Tuning a minibinder against a NERD domain-containing protein

The starting design is a 64-residue minibinder with three helices, and it has no reliably predicted way of sitting on its target, a NERD domain-containing protein from Bacilli. All structures and binding effects here are computed rather than measured, so they may be mistaken.

The target sequence: MLQVLTATEKQPVKQQTKKLFRVKEEVMKAPTCYTDRLVENIRQTCRFDWMMIEHVKLGDDLVHYVLVGPKGVFLIQLNRTPAPVHMTNRECRTETSMGWKQVYPHPVTELERMTKQVRSRLKKECNQAIPVYSFLIFPETERLKLERIKANCGDSFALVDQVINKTNLETLTEPLVKQIAYYCSERQVHK

The starting binder: MIERFKRQLKKILRNAKSKSEKYRRLQELLFFVREFGKDSSDKKEYKELEKRVEKHMREVKKSS

A model of the two together, with the target as the first chain:
Amino acid sequence: MLQVLTATEKQPVKQQTKKLFRVKEEVMKAPTCYTDRLVENIRQTCRFDWMMIEHVKLGDDLVHYVLVGPKGVFLIQLNRTPAPVHMTNRECRTETSMGWKQVYPHPVTELERMTKQVRSRLKKECNQAIPVYSFLIFPETERLKLERIKANCGDSFALVDQVINKTNLETLTEPLVKQIAYYCSERQVHK
Amino acid sequence: MIERFKRQLKKILRNAKSKSEKYRRLQELLFFVREFGKDSSDKKEYKELEKRVEKHMREVKKSS
């Protein structure tokens, strides 16, 4: 079973008393538990030897999810914009009421910089090279259009499952997975 | 490793800002103490630390 180390308090499940309001809120987006959505997508792929750590500060970067297993370390970053996003390898634009606006710095460039730094930090911690992969997920965007993007970008957590399934090498031993997971848990941002 | 866990225990007890945060962080620490204790030659020391963490968790829960 996938082990999840949460950064936030979890409350006991409370029964909702009414369902009436769901039908009338077609334009409102209720807060969602992204952890639950991510776990649902990967739980069949990421079983016993996998761990997930929420909200890990690695250097100056806050990584929303770190997933550690035999195949490596998978970094998941969220961009919660509801706006349409159009991204090429040269530029990223989001639609506003005043038209399309450039996003700086380019989100994929930032993702790649973060990934390189995490890889370096883990190499120092583990005294060996650690496979590190990263994702940029836009879970709330009205529409995501990607042109010639090589990085793992998408609007669904299903992308994470797909990439993990395509990753064939299992180079991390269970002790190393535990070591990396603990390293991340020490750097978890708590509220 | 066990010294890292001991230092983390002290840090949680000193720095956690709420009872809920303290309990959750102690719970996470307990998980790692148990996991590393399974493969350690220092099993007695890990077991003692496990008991210390569990004691603090009970104290936090009772104080709410």

Each variant is made from the best design so far and compared with it. Substitutions are always in the binder, and target residues are identified as such.

Do R24Y and R25K, neighbors in helix 2, make this a better binder? Result: No, it is predicted to be about the same. One arginine becomes aromatic, while the other gives way to a different positive side chain. Neither design settles into a dependable pose, so there are no contacts to interpret, and the starting design stays.

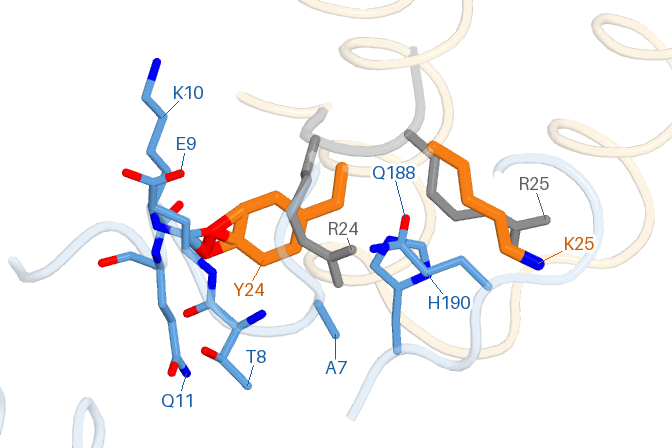
R24Y and R25K near target T8, E9 and H190, with old side chains in gray, new ones in orange and target residues in blue. Throughout, dashed lines are the polar contacts of just the one model drawn; the discussion ignores those that don't recur across predictions.

Might the variant with R25I and E28D be expected to bind more poorly? Result: Yes, poorer binding is expected. Helix 2 trades a positive charge for a branched hydrophobic group, and its acid at position 28 gets shorter. With the placement still uncertain, contacts cannot explain the decline.

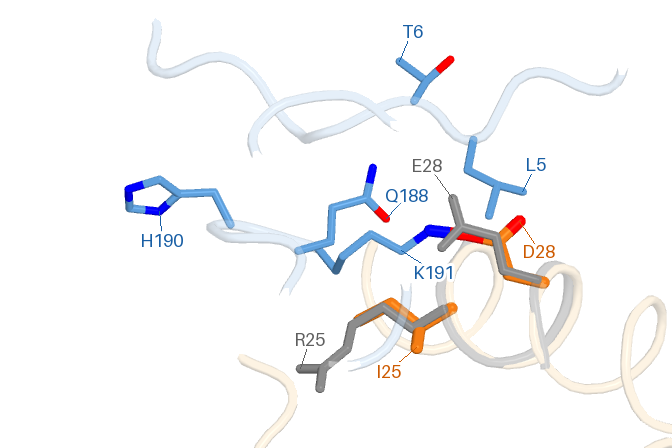
R25I and E28D with target L5, T6, Q188 and H190.

How does R25I with D39E compare with the starting design? Result: It probably underperforms. This time the isoleucine comes with a longer acid in a loop, and again no clear pose emerges. R25I is common to both setbacks, which makes it a suspect, but it is never tested alone.

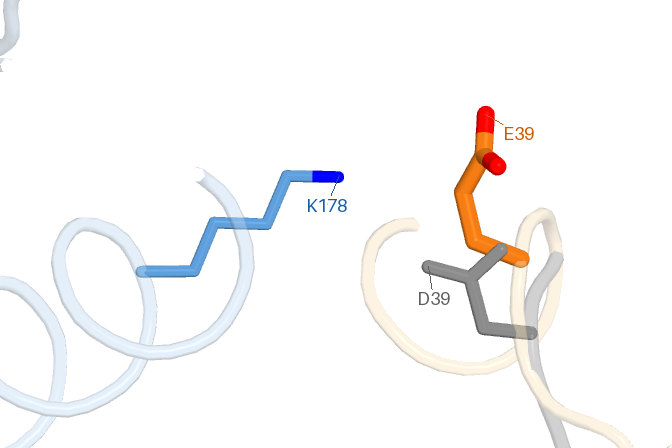
D39E shown with target K178.

Does the variant with R24L and E28Q in helix 2 bind more tightly? Result: Yes, it is predicted to bind far more tightly. The binder now has a well-defined pose. L24 rests against target T8 and H190, while Q28 lies on target L5 and hydrogen bonds to target Q188 and the backbone of target T6.

Leucine offers a nonpolar surface, and glutamine can donate hydrogen bonds where a charged glutamate only accepts them. Either change could be decisive, and both are carried forward.

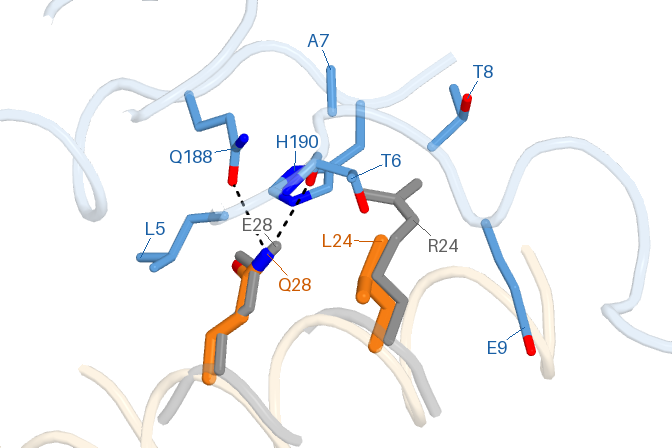
R24L and E28Q among target L5, T6, T8, Q188 and H190.

Do L29F and E35D in helix 2 improve the binder? Result: No, they are predicted to make it worse. F29 meets target Y182 as leucine does, and D35 keeps the salt bridge to target K178 while no longer sitting close to the like charge of target E174. Elsewhere, target Y182 gains the binder's F36 and loses its M1. These contacts offer no clear reason for the decline.

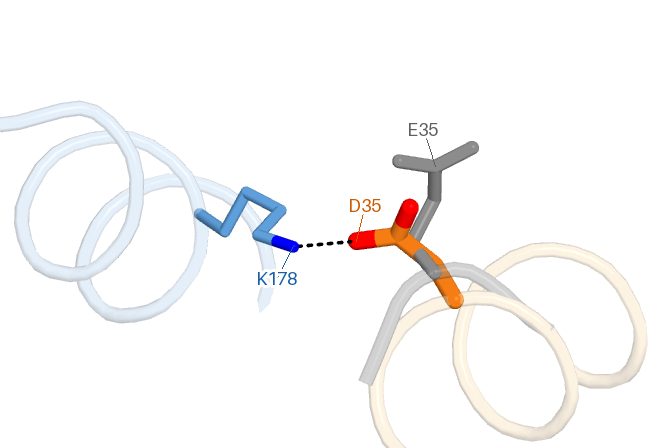
E35D beside target K178.

Might Q28M, in helix 2, be expected to weaken binding? Result: Yes, much poorer binding is expected. Methionine is about as long as glutamine but lacks the amide that bonds to target T6 and Q188, and the defined pose disappears. Since this substitution comes alone, it is good evidence that the amide matters.

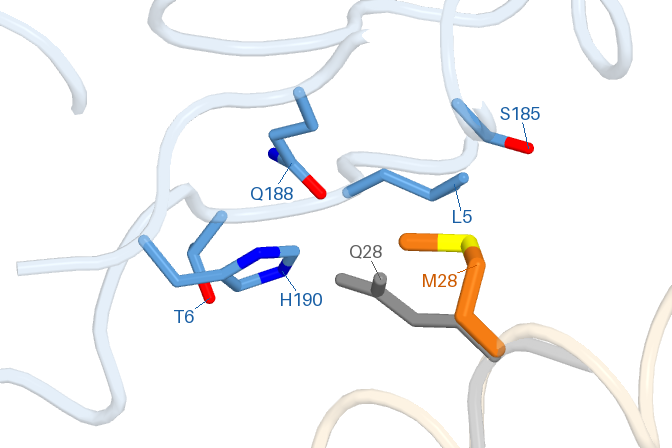
Q28M overlaid on the earlier design's pose, near target L5, T6 and Q188.

How does F36D, in helix 2, fare against the best design so far? Result: It probably underperforms by a wide margin. F36 leans on target K178, and with aspartate the binder can no longer be placed reliably. An acid beside a lysine sounds attractive, but lysine also has a long hydrocarbon stem, which the ring may cover better.

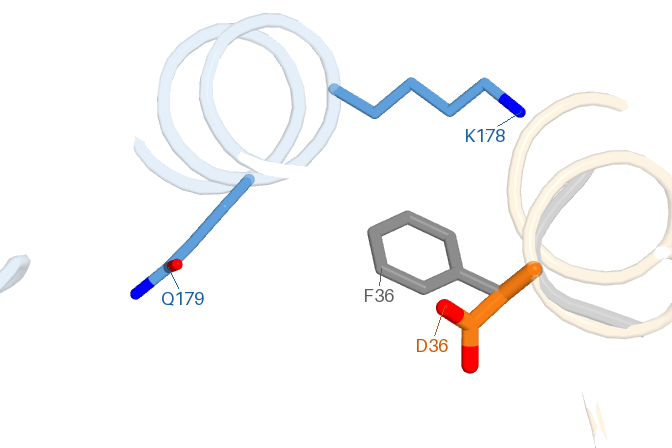
F36D superimposed on the earlier pose, with target K178 and Q179.

Does the variant with R4G in helix 1 and E35R in helix 2 bind more tightly? Result: No, predicted binding is far weaker. The substitutions remove the salt bridges from R4 to target E125 and E186 and from E35 to target K178, and the pose becomes uncertain. Glycine may also loosen the helix, and R35 may repel target K178. These effects cannot be separated here.

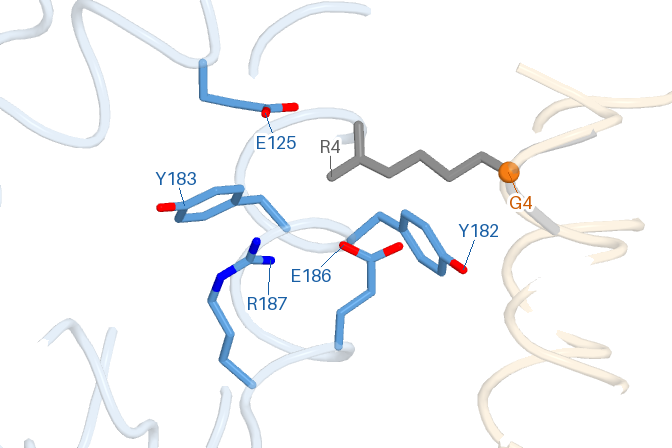
R4G laid onto the earlier pose, near target E125, Y182, E186 and R187.

Do Q28R and L29M in helix 2 make a better binder? Result: No, a far worse one is predicted. R28 still touches target L5 and hydrogen bonds to target T6 and Q188, while M29 lets go of target Y182. So much survives that the contacts hardly explain the size of the drop. Arginine's bulk and charge may be a poor fit even when it makes the bonds.

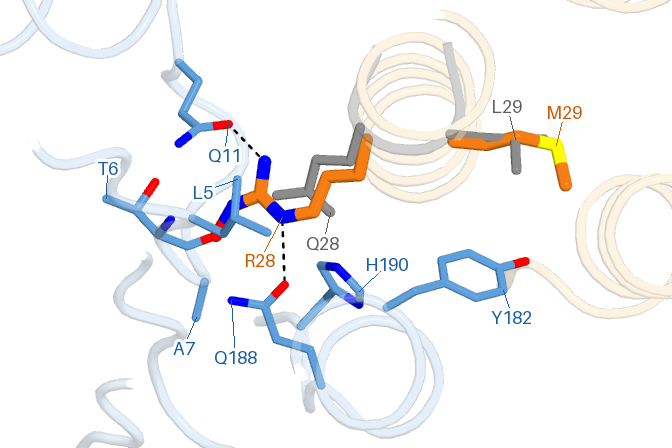
Q28R and L29M with target L5, T6, Y182 and Q188.

Should we expect poorer binding from L13K in helix 1 with Q28I in helix 2? Result: Yes, far poorer binding is expected. I28 stays against target L5, but its side chain cannot hydrogen bond to target T6 or Q188, which echoes Q28M. Position 13 has no lasting target contact in either form, though a lysine there could disturb the binder's own fold.

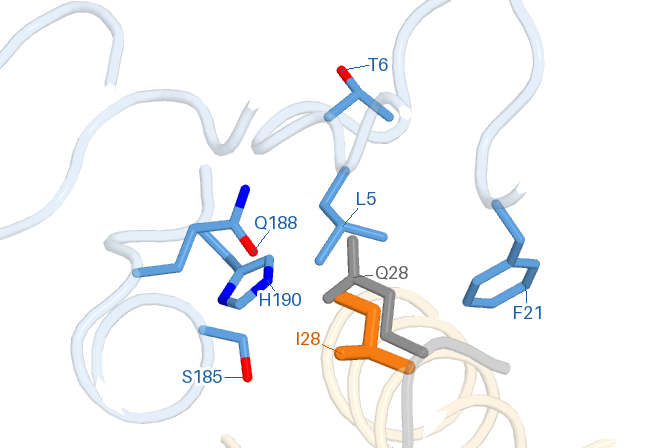
Q28I among target L5, T6, S185 and Q188.

How does Q8H, in helix 1, compare with the best design so far? Result: It probably outperforms it. Q8 only grazes target Y182 and E186, whereas H8 sits against both and hydrogen bonds to the tyrosine. The likely advantage is a ring that combines a flat packing surface with polar nitrogens. Q8H is carried forward.

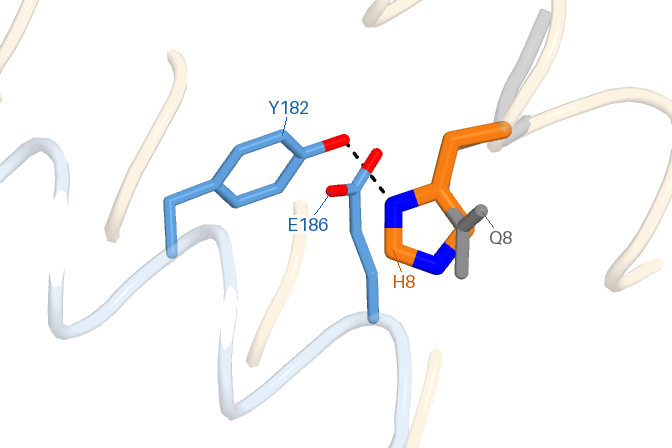
Q8H next to target Y182 and E186.

Do R4T in helix 1 and R25Y in helix 2 tighten binding? Result: No, modelled binding is far weaker. Threonine is too short and neutral to replace the salt bridges from R4 to target E125 and E186, and tyrosine displaces an arginine that rests on target H190. No dependable pose remains. This fits an important role for R4, although both of its replacements come with a second change.

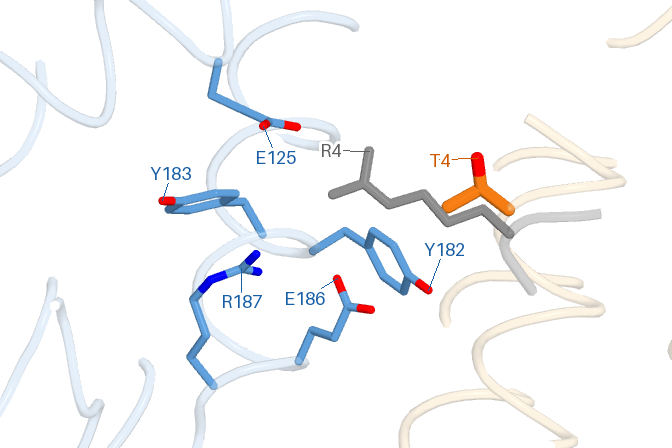
R4T with target E125, Y182, E186 and R187.

Do S20N and R25S in helix 2 make this a better binder? Result: No, a worse one is predicted. N20 only brushes target E9, where serine makes fuller contact, and S25 hydrogen bonds to target H190 in place of arginine's packing. The new bond may not repay the loss of a long, positive side chain.

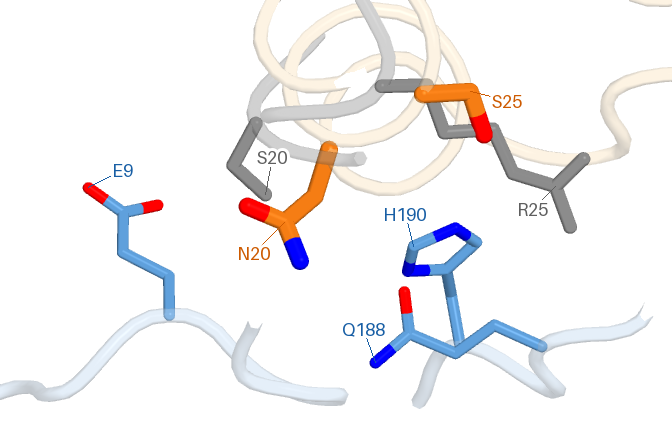
S20N and R25S near target E9, Q188 and H190.

Might F5Q in helix 1 with E35Y in helix 2 be expected to bind more poorly? Result: No, it is expected to bind better. Q5 keeps phenylalanine's contact with target Y182. Y35 gives up the salt bridge to target K178 but lies along that lysine and reaches target P175. In addition, the binder's L29 and F36 now meet target Y182, and its F31 meets target K178.

Broader packing along helix 2 plausibly outweighs the lost charge pair, though neither substitution can take sole credit. Both are carried forward.

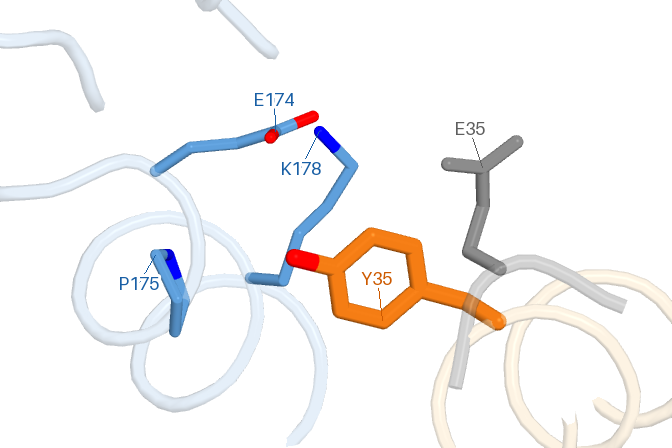
E35Y alongside target E174, P175 and K178.

How do S20E in helix 2 and S63A in helix 3 affect the binder? Result: It probably matches the best design so far. E20 makes more contact with target E9 but brings like charges together, and L24 slips off target T8. Position 63 has no steady partner on the target either way. Any gains and losses seem to cancel, and neither substitution is kept.

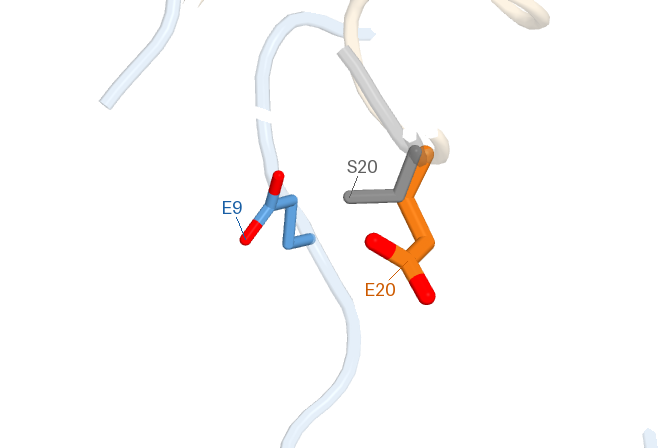
S20E beside target E9.

Does the variant with Q5F in helix 1 and F32A in helix 2 bind more tightly? Result: No, computed binding is far weaker. F32 nestles among target L5, M51, A181, Y182 and S185, a surface that alanine's methyl group cannot span, and the variant has no clear pose. Q5F restores a residue present in earlier well-placed designs, so F32A is the likelier cause.

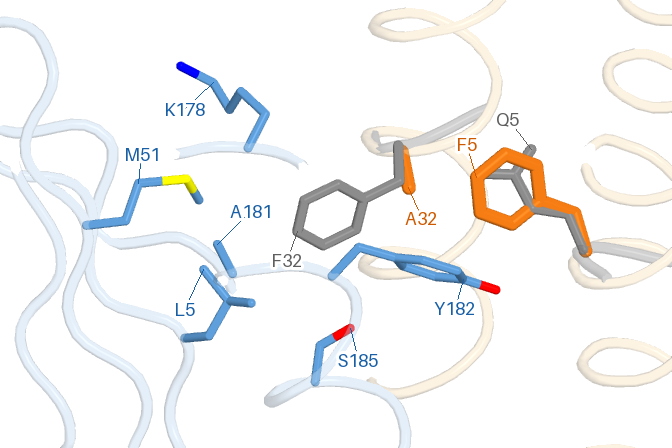
F32A and Q5F overlaid on the earlier pose, with target L5, M51, A181, Y182 and S185.

Do S20E in helix 2 and D39T in the loop improve the binder? Result: No, it is predicted to be little different. E20 again lies against target E9, and R25 gains a hydrogen bond to target H190, while position 39 makes no persistent contact before or after. The added contacts bring no evident benefit, and the best design so far stays.

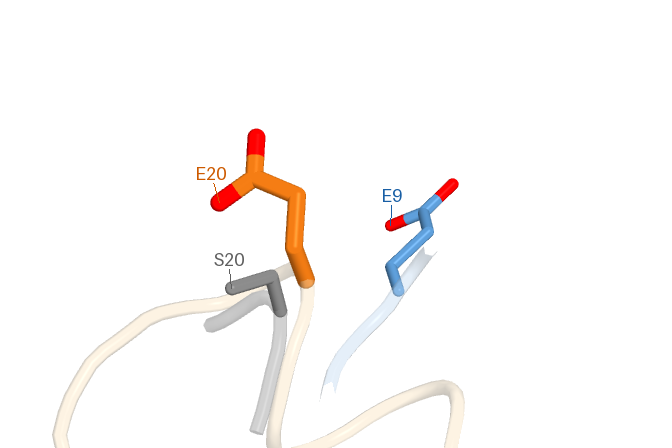
S20E shown with target E9.

Might F32Y and Y35L in helix 2 be expected to weaken binding? Result: Yes, far poorer binding is expected. Y32 keeps target A181, Y182 and S185 but loses target L5 and M51. L35 stays on target K178 and exchanges target P175 for M51. The whole binder shifts, and L24, Q28 and F31 lose packing too. The added hydroxyl may be unwelcome in the largely nonpolar site around position 32, though losing the ring at 35 could also contribute.

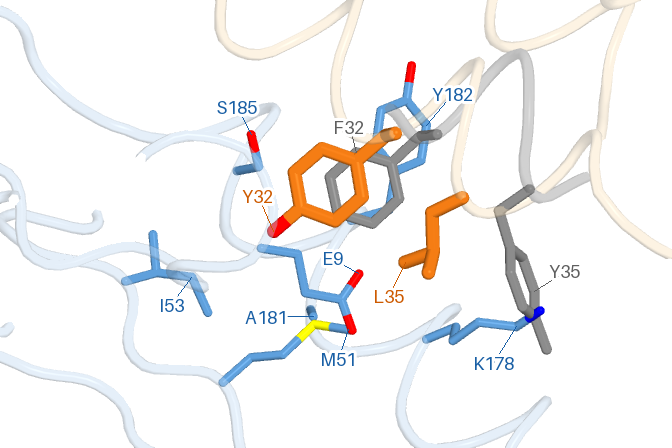
F32Y and Y35L among target M51, K178, A181, Y182 and S185.

The best design overall carries F5Q, Q8H, R24L, E28Q and E35Y. It has a confidently modelled interface and is predicted to bind far better than the start.

Its sequence: MIERQKRHLKKILRNAKSKSEKYLRLQQLLFFVRYFGKDSSDKKEYKELEKRVEKHMREVKKSS

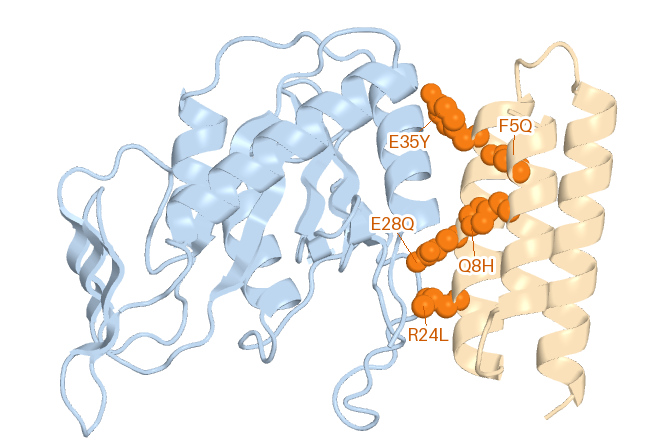
The whole final complex, with the target in pale blue, the binder in pale orange and side chains that differ from the start as orange spheres.

For this target, the predictions favor a binder whose helix 2 does most of the packing. Phenylalanine at 32 covers the patch around target L5, M51 and A181. The rings of F31, Y35 and F36 gather around target K178, with L29 on target Y182 and L24 on target T8. Among these sits the clearest preference, a neutral glutamine at 28 that hydrogen bonds to the backbone of target T6. Nearby, position 25 seems to suit a long, positive side chain, and its arginine bonds to the backbone of target Q188.

On helix 1, the predictions favor arginine at 4 to pair with target E125 and E186, and histidine at 8 to pack against and bond to target Y182. Positions 20, 39 and 63 offer no gain in the variants tried. The predictions argue most directly against methionine at 28 and aspartate at 36. With less certainty, because the substitutions come in pairs, they also advise against isoleucine or arginine at 28, removing R4, and shrinking F32 or giving it a hydroxyl.